The target is a nuclear transport factor 2 family protein from Streptomyces, possibly a single domain of it.

Target sequence: MTQTTTAVIDRYITLFDRLAHDPAAPEEILALFAPDATVQLFEGQEALVGISALEELYGGFAQGMVDSKHVWTTTKLDDGRIELRWLHASRRVDDRLVALSGVEYVALDADGLITSLDNRMVTSDSRL

Starting nanobody, numbered sequentially along the chain: QVQLVESGGGSVQAGGSLRLSCAASGQPLLSLNVGWFRQAPGKEREGVAALVPLLSNPYYADSVKGRFTVSLDNAKNTVYLQMNSLKPEDTALYYCAAASIGVRLTLDSKKYKYWGQGTQVTVSA

Computed backbone of the complex, before any changes:
Amino acid sequence: MTQTTTAVIDRYITLFDRLAHDPAAPEEILALFAPDATVQLFEGQEALVGISALEELYGGFAQGMVDSKHVWTTTKLDDGRIELRWLHASRRVDDRLVALSGVEYVALDADGLITSLDNRMVTSDSRL
Amino acid sequence: QVQLVESGGGSVQAGGSLRLSCAASGQPLLSLNVGWFRQAPGKEREGVAALVPLLSNPYYADSVKGRFTVSLDNAKNTVYLQMNSLKPEDTALYYCAAASIGVRLTLDSKKYKYWGQGTQVTVSA
């Protein structure tokens, strides 16, 4: 299946929201990644590397969320990466509401697979 | 640079309840993996519960499943351990521990970098 750079990001975000209630979503989201892809969740922390670590991450979100909603925009950068600006609200299985926002830098390989996601996450709103 | 302060320990009769708190500072709770550990006199430290706050995905030692529950308050940057149906064998010094987020749930104390001073729980027969 052929995807554009922004189409992969749109699919990633859509699948992320589907993690809350679609048991097929974890495998579909993992299929967007290159085998040795990295995800840095917070600036300054060691990145998660490879499909096994990413399976733990997205599987964990799938187990922990009962609702998930994003609003986002993308901008292609001069270096070829995509800047993803996002807002995310979720309701968790323990009834917490979690609101996060951030900027994510996405790199793709020539086949359109994600090779890195580098998040600059703004952690939780102090008032939710 | 994470500081952890436990509180809420005390003495209780068997069958009673206590709630422990672990207040974190230095980093947001959502950027950490958190574990609860305990050490009884003459015994090795053991894992009680682990949690990845970002994922809301707690894991419990078999000895406490169904009796202990972990919960979160993101606004207070605090993790709680609700301990119900307490038994004398739950008597121990309880520790909160943290590591940078790595999404791996574990009761292996060697994976945790930051530790609190502990809070004593004593359960009398």

All structures and changes in binding here were computed, not measured.

If I had to sum up the predicted binding of the nanobody swaps P28G and S31Y, it'd be far worse. Both are in CDR1, where position 28 had no steady target contact either way. Y31 kept serine's contacts with target F42 and Q45 and reached V122, but binder S56 lost its hydrogen bond to target R92, and binder V103 left target L57. The bulky ring or a loop loosened by glycine could have been responsible.

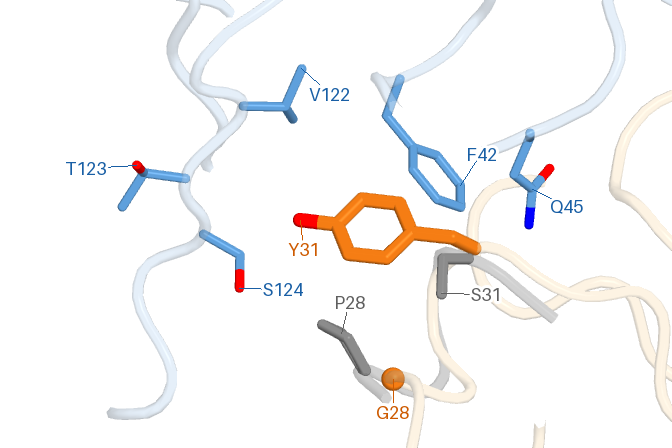
S31Y and P28G near target F42, Q45 and V122, with old side chains gray, new ones orange and target residues blue. In every panel, a dashed line is a polar contact in that particular model; the text follows the consensus of the predictions, so the two can differ.

If tested, S31G with L55Y should come out behind the starting design. G31 only grazed target F42 and Q45, giving up serine's backbone hydrogen bond to the latter. In CDR2, Y55 added target L57 to leucine's contacts with G60 and F61. However, the nanobody shifted, costing S56 its hydrogen bonds to target R92 and R96 and I101 its contact with F42.

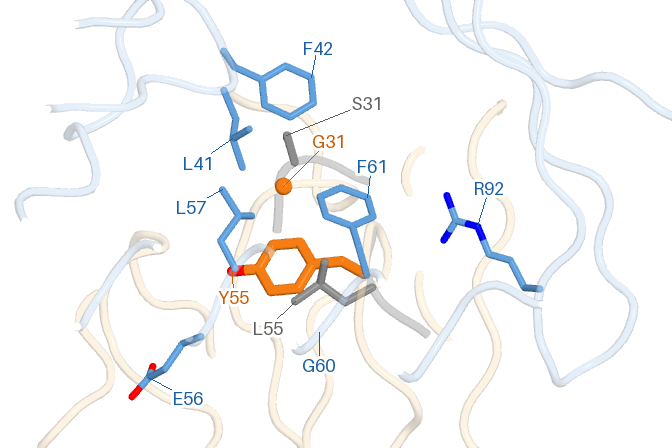
L55Y and S31G with target F42, L57, G60 and F61.

With Q27E and L55N, predicted target binding was greatly diminished. Position 27 merely brushed target Q45 before and after. N55 stayed against target G60 and F61 and gained hydrogen bonds to the backbone of that helix. These probably did not repay the cost of taking a polar amide out of water and setting it on a nonpolar surface.

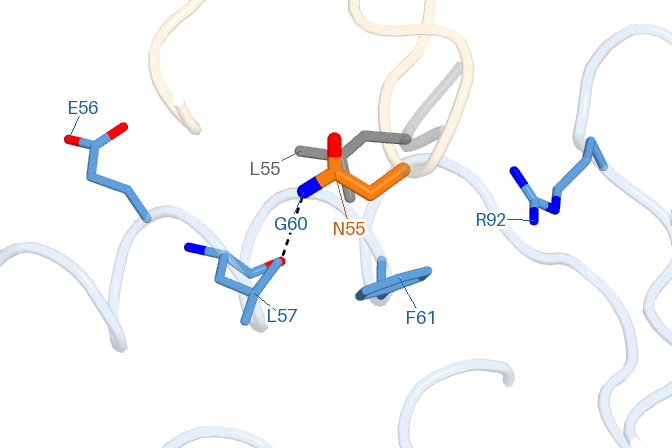
L55N beside target L57, G60 and F61.

S31E with N57K seemed to leave predicted affinity intact. E31 preserved serine's contact with target F42 and its backbone hydrogen bond to Q45. K57 gave up asparagine's hydrogen bond to target Q63, while binder L54 gained contact with F42. The bond to Q63 was apparently dispensable or offset, and the starting design remained the best so far.

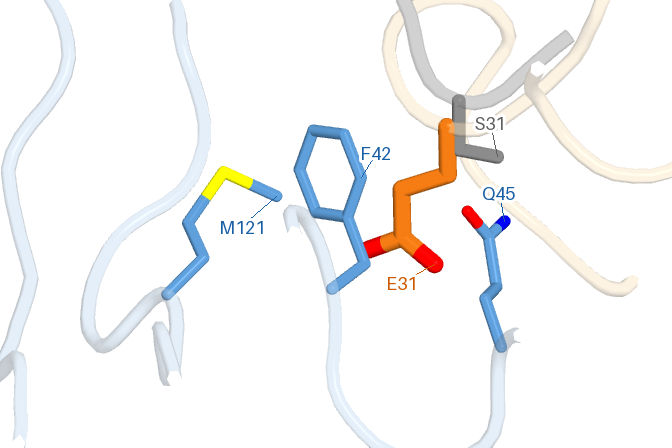
S31E beside target F42, Q45 and M121.

It would seem that L30I with S31D left predicted affinity far lower. The model could not place this nanobody reliably, so there were no new contacts to read. Binder L30 had only skimmed target F42 and L100, while S31 had engaged F42 and Q45. An altered CDR1 shape was one possible cause.

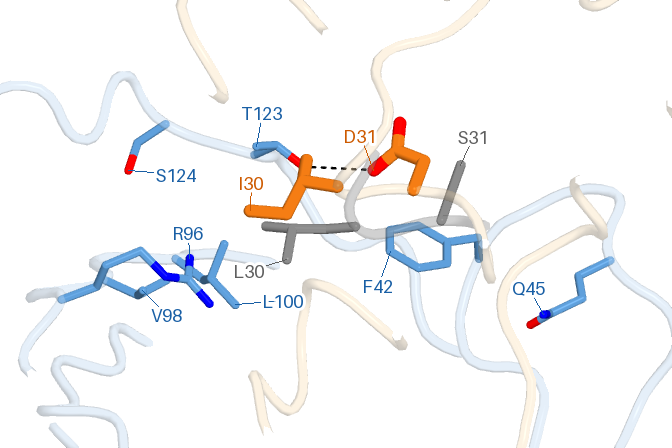
S31D and L30I near target F42, Q45 and L100.

Summed up briefly, L30S with I101L was predicted to be much worse. Again no dependable complex emerged. Serine removed nonpolar bulk from CDR1, and leucine changed the branching of a CDR3 side chain that had rested on target L41 and F42. This was another failure involving L30, hinting that it mattered more than its faint contacts suggested.

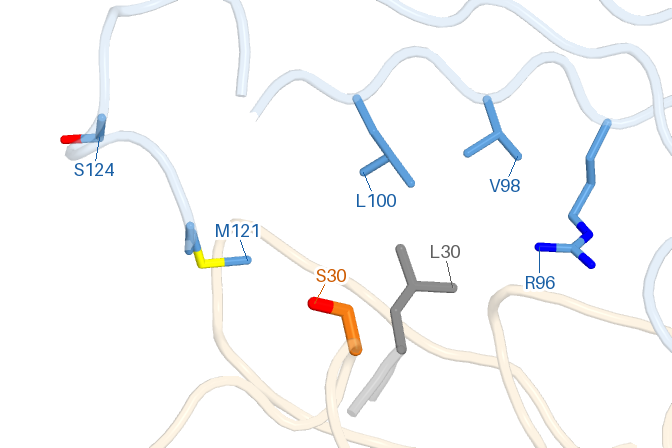
L30S near target V98, L100 and M121.

Put to the test, L55F, S100N and I101F together should come out ahead of the starting design. F55 kept target G60 and F61 and added L57. F101 kept target L41 and F42, also reached L57, and made a backbone hydrogen bond to Q45, against which N100 now settled. Binder L54 gained contact with target F42, and binder R104 with E56. The rings plausibly covered the hydrophobic patch more fully, though no swap could be credited alone. All three were carried forward in the best design so far.

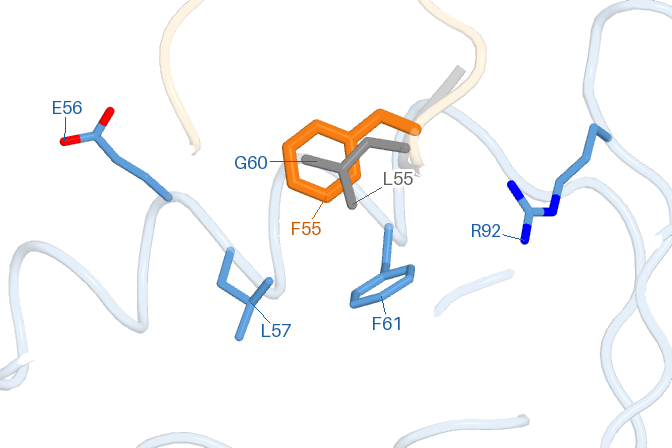
L55F beside target L57, G60 and F61.

For the S56K and N57S design, computed binding was sharply diminished. Binder S56 had hydrogen-bonded to target R92 and R96, whereas K56 hardly reached R96, perhaps because like charges repel. S57 bonded to target R96 in place of Q63. The nanobody moved and found other contacts, but L54 lost its hold on target F61 and R92.

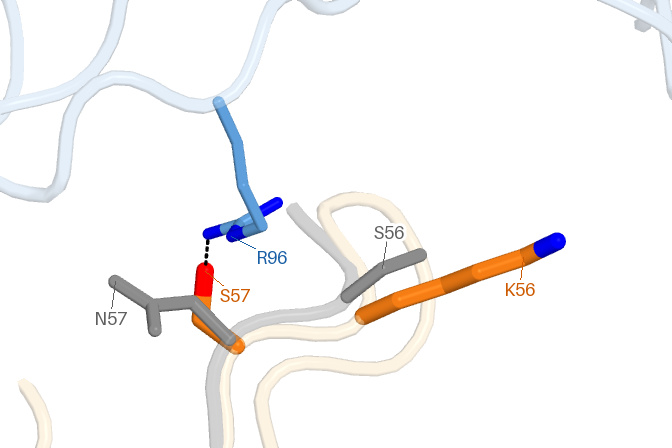
S56K and N57S near target R96, with the old binder laid onto the new pose.

L54D, N100V and V103D seemed to cut predicted affinity severely, and no trustworthy arrangement was found. Binder L54 had nestled against target F42 and F61, N100 against Q45, and V103 against L48, E56 and L57. The aspartates were the likeliest culprits, since they put charge on greasy surfaces, in one case beside the acidic E56.

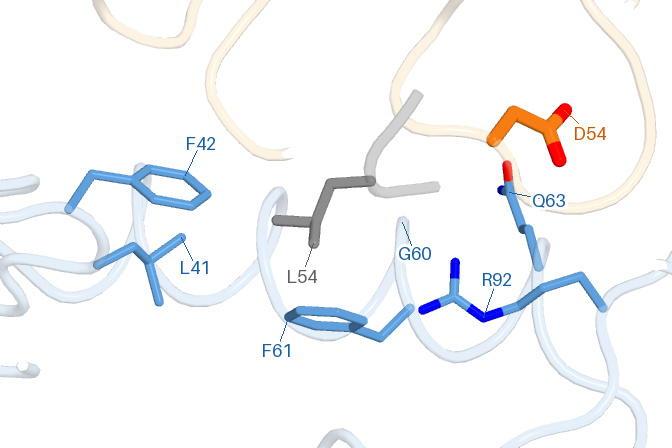
L54D near target F42, F61 and R92, with the variant laid onto the earlier design's pose.

It appeared that S31T, F55D and S56M left modelled affinity much lower. This design also lacked a credible fit. Threonine was a modest change beside target F42, but aspartate removed the ring covering target L57, G60 and F61, and methionine removed the hydroxyl that had bonded to the arginines. As with L55N, polarity at binder position 55 was a reasonable suspect.

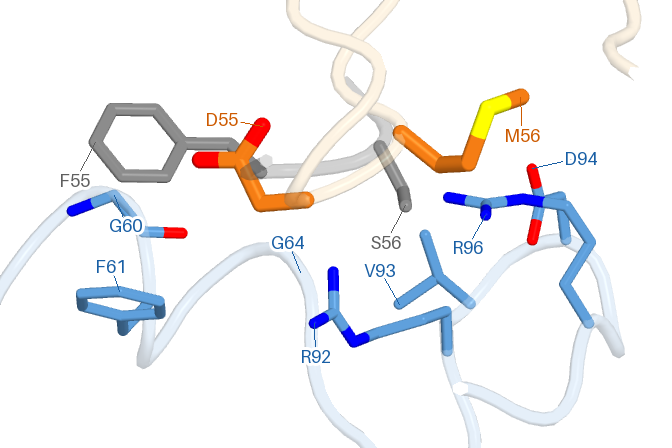
F55D and S56M near target F61, R92 and R96, with the variant laid onto the earlier design's pose.

In a word, the prediction for S31V with S56F was neutral. V31 retained the contacts with target F42 and Q45. F56 abandoned target R92 and R96 to lie against D94, and binder N57 lost its bond to Q63. A new hydrogen bond from framework N74 to target R96 may have compensated. Neither swap was kept.

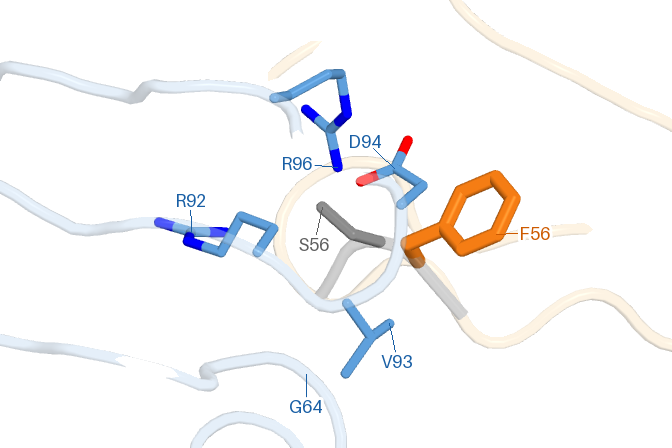
S56F among target R92, D94 and R96.

If S31F, F55H and N100Q were tested together, they should come out far behind the best design so far. F31 reached target M121 and V122 but lost the backbone bond to Q45, while Q100 stayed against Q45. H55 kept phenylalanine's contacts and added hydrogen bonds to the target's helix backbone, but binder S56 and N57 lost their bonds to R96 and Q63. The result echoed earlier designs with a ring at 31 or a polar group at 55.

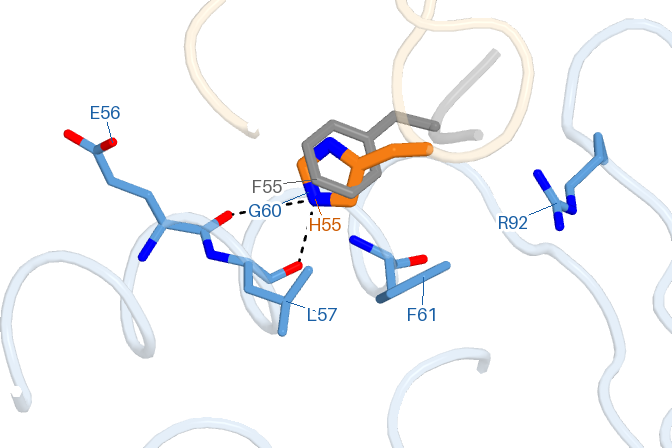
F55H beside target L57, G60 and F61.

With P28H, N57R and N100L, predicted target binding was roughly preserved. H28 leaned on target T123, which proline had scarcely reached. R57 kept the hydrogen bond to target Q63 and also lay along it, and the binder's new L100 met Q45 as asparagine had. These positions seemed tolerant, but the extra contact brought no clear gain and the swaps were dropped.

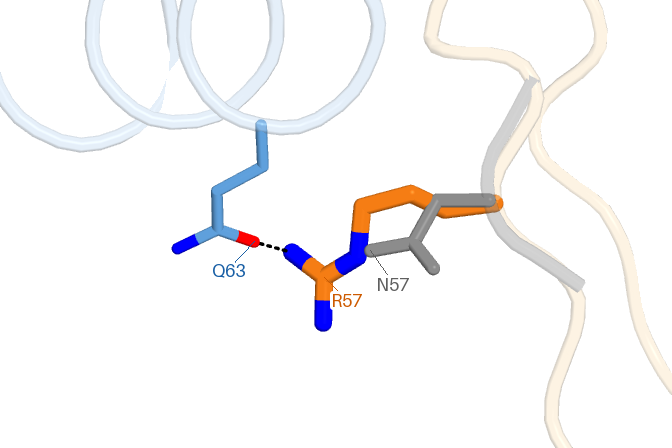
N57R beside target Q63.

S56L with N100V seemed to diminish predicted affinity. L56 traded the bonds to target R92 and R96 for contact with D94, as F56 had, but with no replacement bond from the framework. V100 still touched target Q45, yet neighboring F101 lost its backbone hydrogen bond to that residue. Either loss could have contributed.

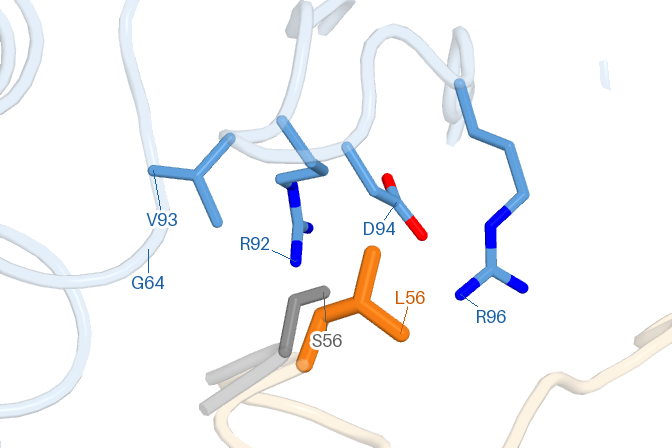
S56L among target R92, D94 and R96.

It would seem that L30I, L54R and V103S left expected affinity far lower. The modelled placement was too uncertain to interpret. Arginine introduced a positive charge where leucine had met target F42 and F61, close to R92, and serine shrank the nonpolar contact with target L48 and L57. Both looked ill-suited, although L30I had also appeared in an earlier failure.

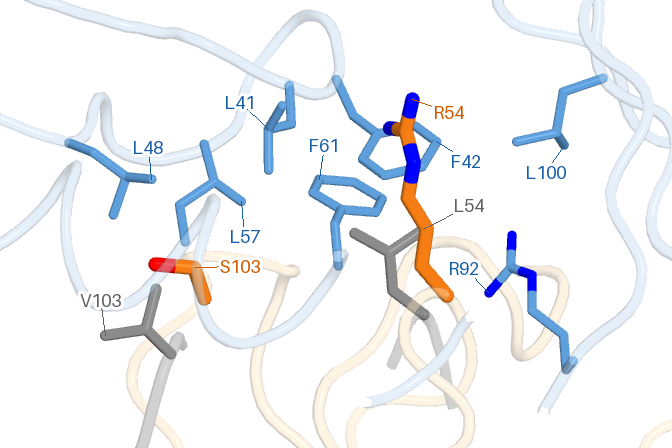
L54R and V103S near target F42, L48, L57 and F61, with the variant laid onto the earlier design's pose.

If I had to sum up the prediction for L54I with N57L in a word, it'd be better. I54 preserved the contacts with target F42 and F61 and the backbone bond to R92. The binder's new L57 exchanged a hydrogen bond to Q63 for a broader fit along target G60, Q63 and G64, where the glycines leave room for a nonpolar side chain. The bond to target R96 passed from S56 to the backbone of framework L72. Wider coverage of the helix may explain the gain, though the swaps were not separated. Both joined the best design so far.

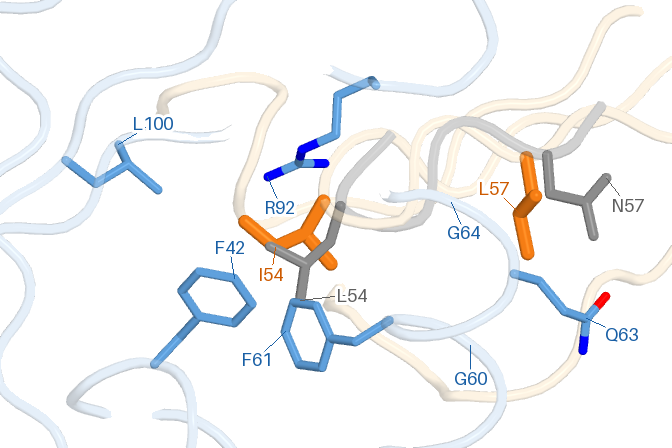
L54I and N57L with target F42, G60, F61, Q63 and G64.

If tested, L30Y, F101Y and V103I together should fall well behind the best design so far. Y30 gained contact with target F42 and M121. However, Y101 lost target F42 and L57 while keeping L41 and Q45, I103 exchanged target L57 for A53, and N100 slipped off Q45. The added hydroxyl and bulk may have pushed CDR3 off the hydrophobic patch.

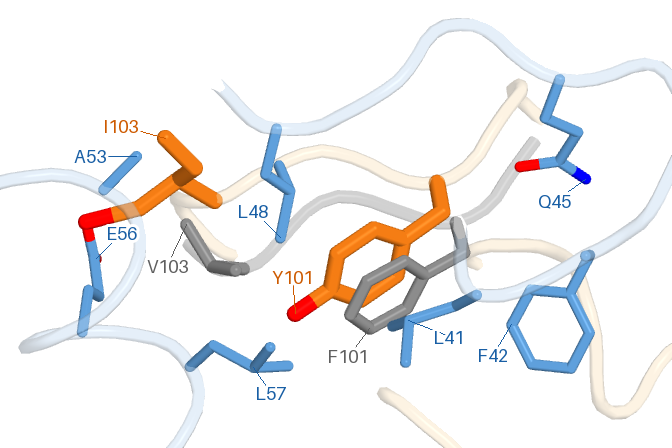
F101Y and V103I with target L41, F42, L48, A53 and L57.

The best design overall carried L54I, L55F, N57L, S100N and I101F. It had a confidently modelled interface and was predicted to bind far better than the starting nanobody.

Final sequence: QVQLVESGGGSVQAGGSLRLSCAASGQPLLSLNVGWFRQAPGKEREGVAALVPIFSLPYYADSVKGRFTVSLDNAKNTVYLQMNSLKPEDTALYYCAAANFGVRLTLDSKKYKYWGQGTQVTVSA

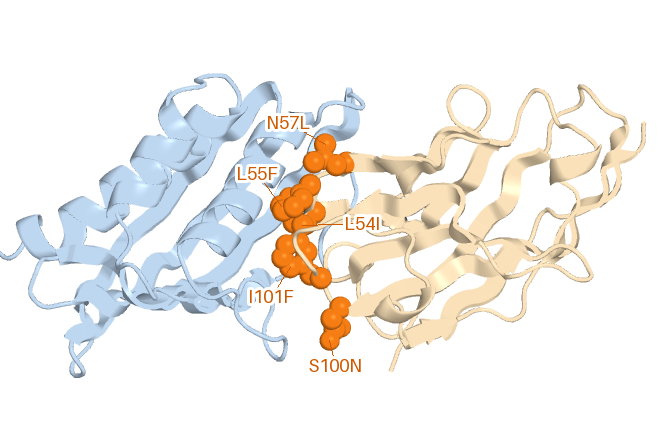
The whole final complex, with the target pale blue, the binder pale orange and side chains that differ from the start as orange spheres.

The predictions favor a binder that covers the target's hydrophobic patch of L41, F42, L48, L57 and F61 with closely fitting nonpolar side chains. That means isoleucine or leucine at binder position 54, phenylalanine at 55 and 101, and valine at 103, with leucine at 57 extending along the target's G60 to G64 stretch. Polar contacts frame the patch: the binder's backbone bonds to target Q45 from positions 31 and 101, to R92 from 54 and to R96 from 72. Binder S56 also bonds to R92, N100 rests on Q45, and R104 forms a salt bridge with target E56.

The predictions argue against polar or charged side chains at binder positions 54, 55 and 103, tyrosine at 55 or 101, aromatic rings at 31, lysine at 56 beside the target's arginines, and replacing L30. Because swaps always came in groups, these preferences are inferred from patterns across designs, and none was established in isolation.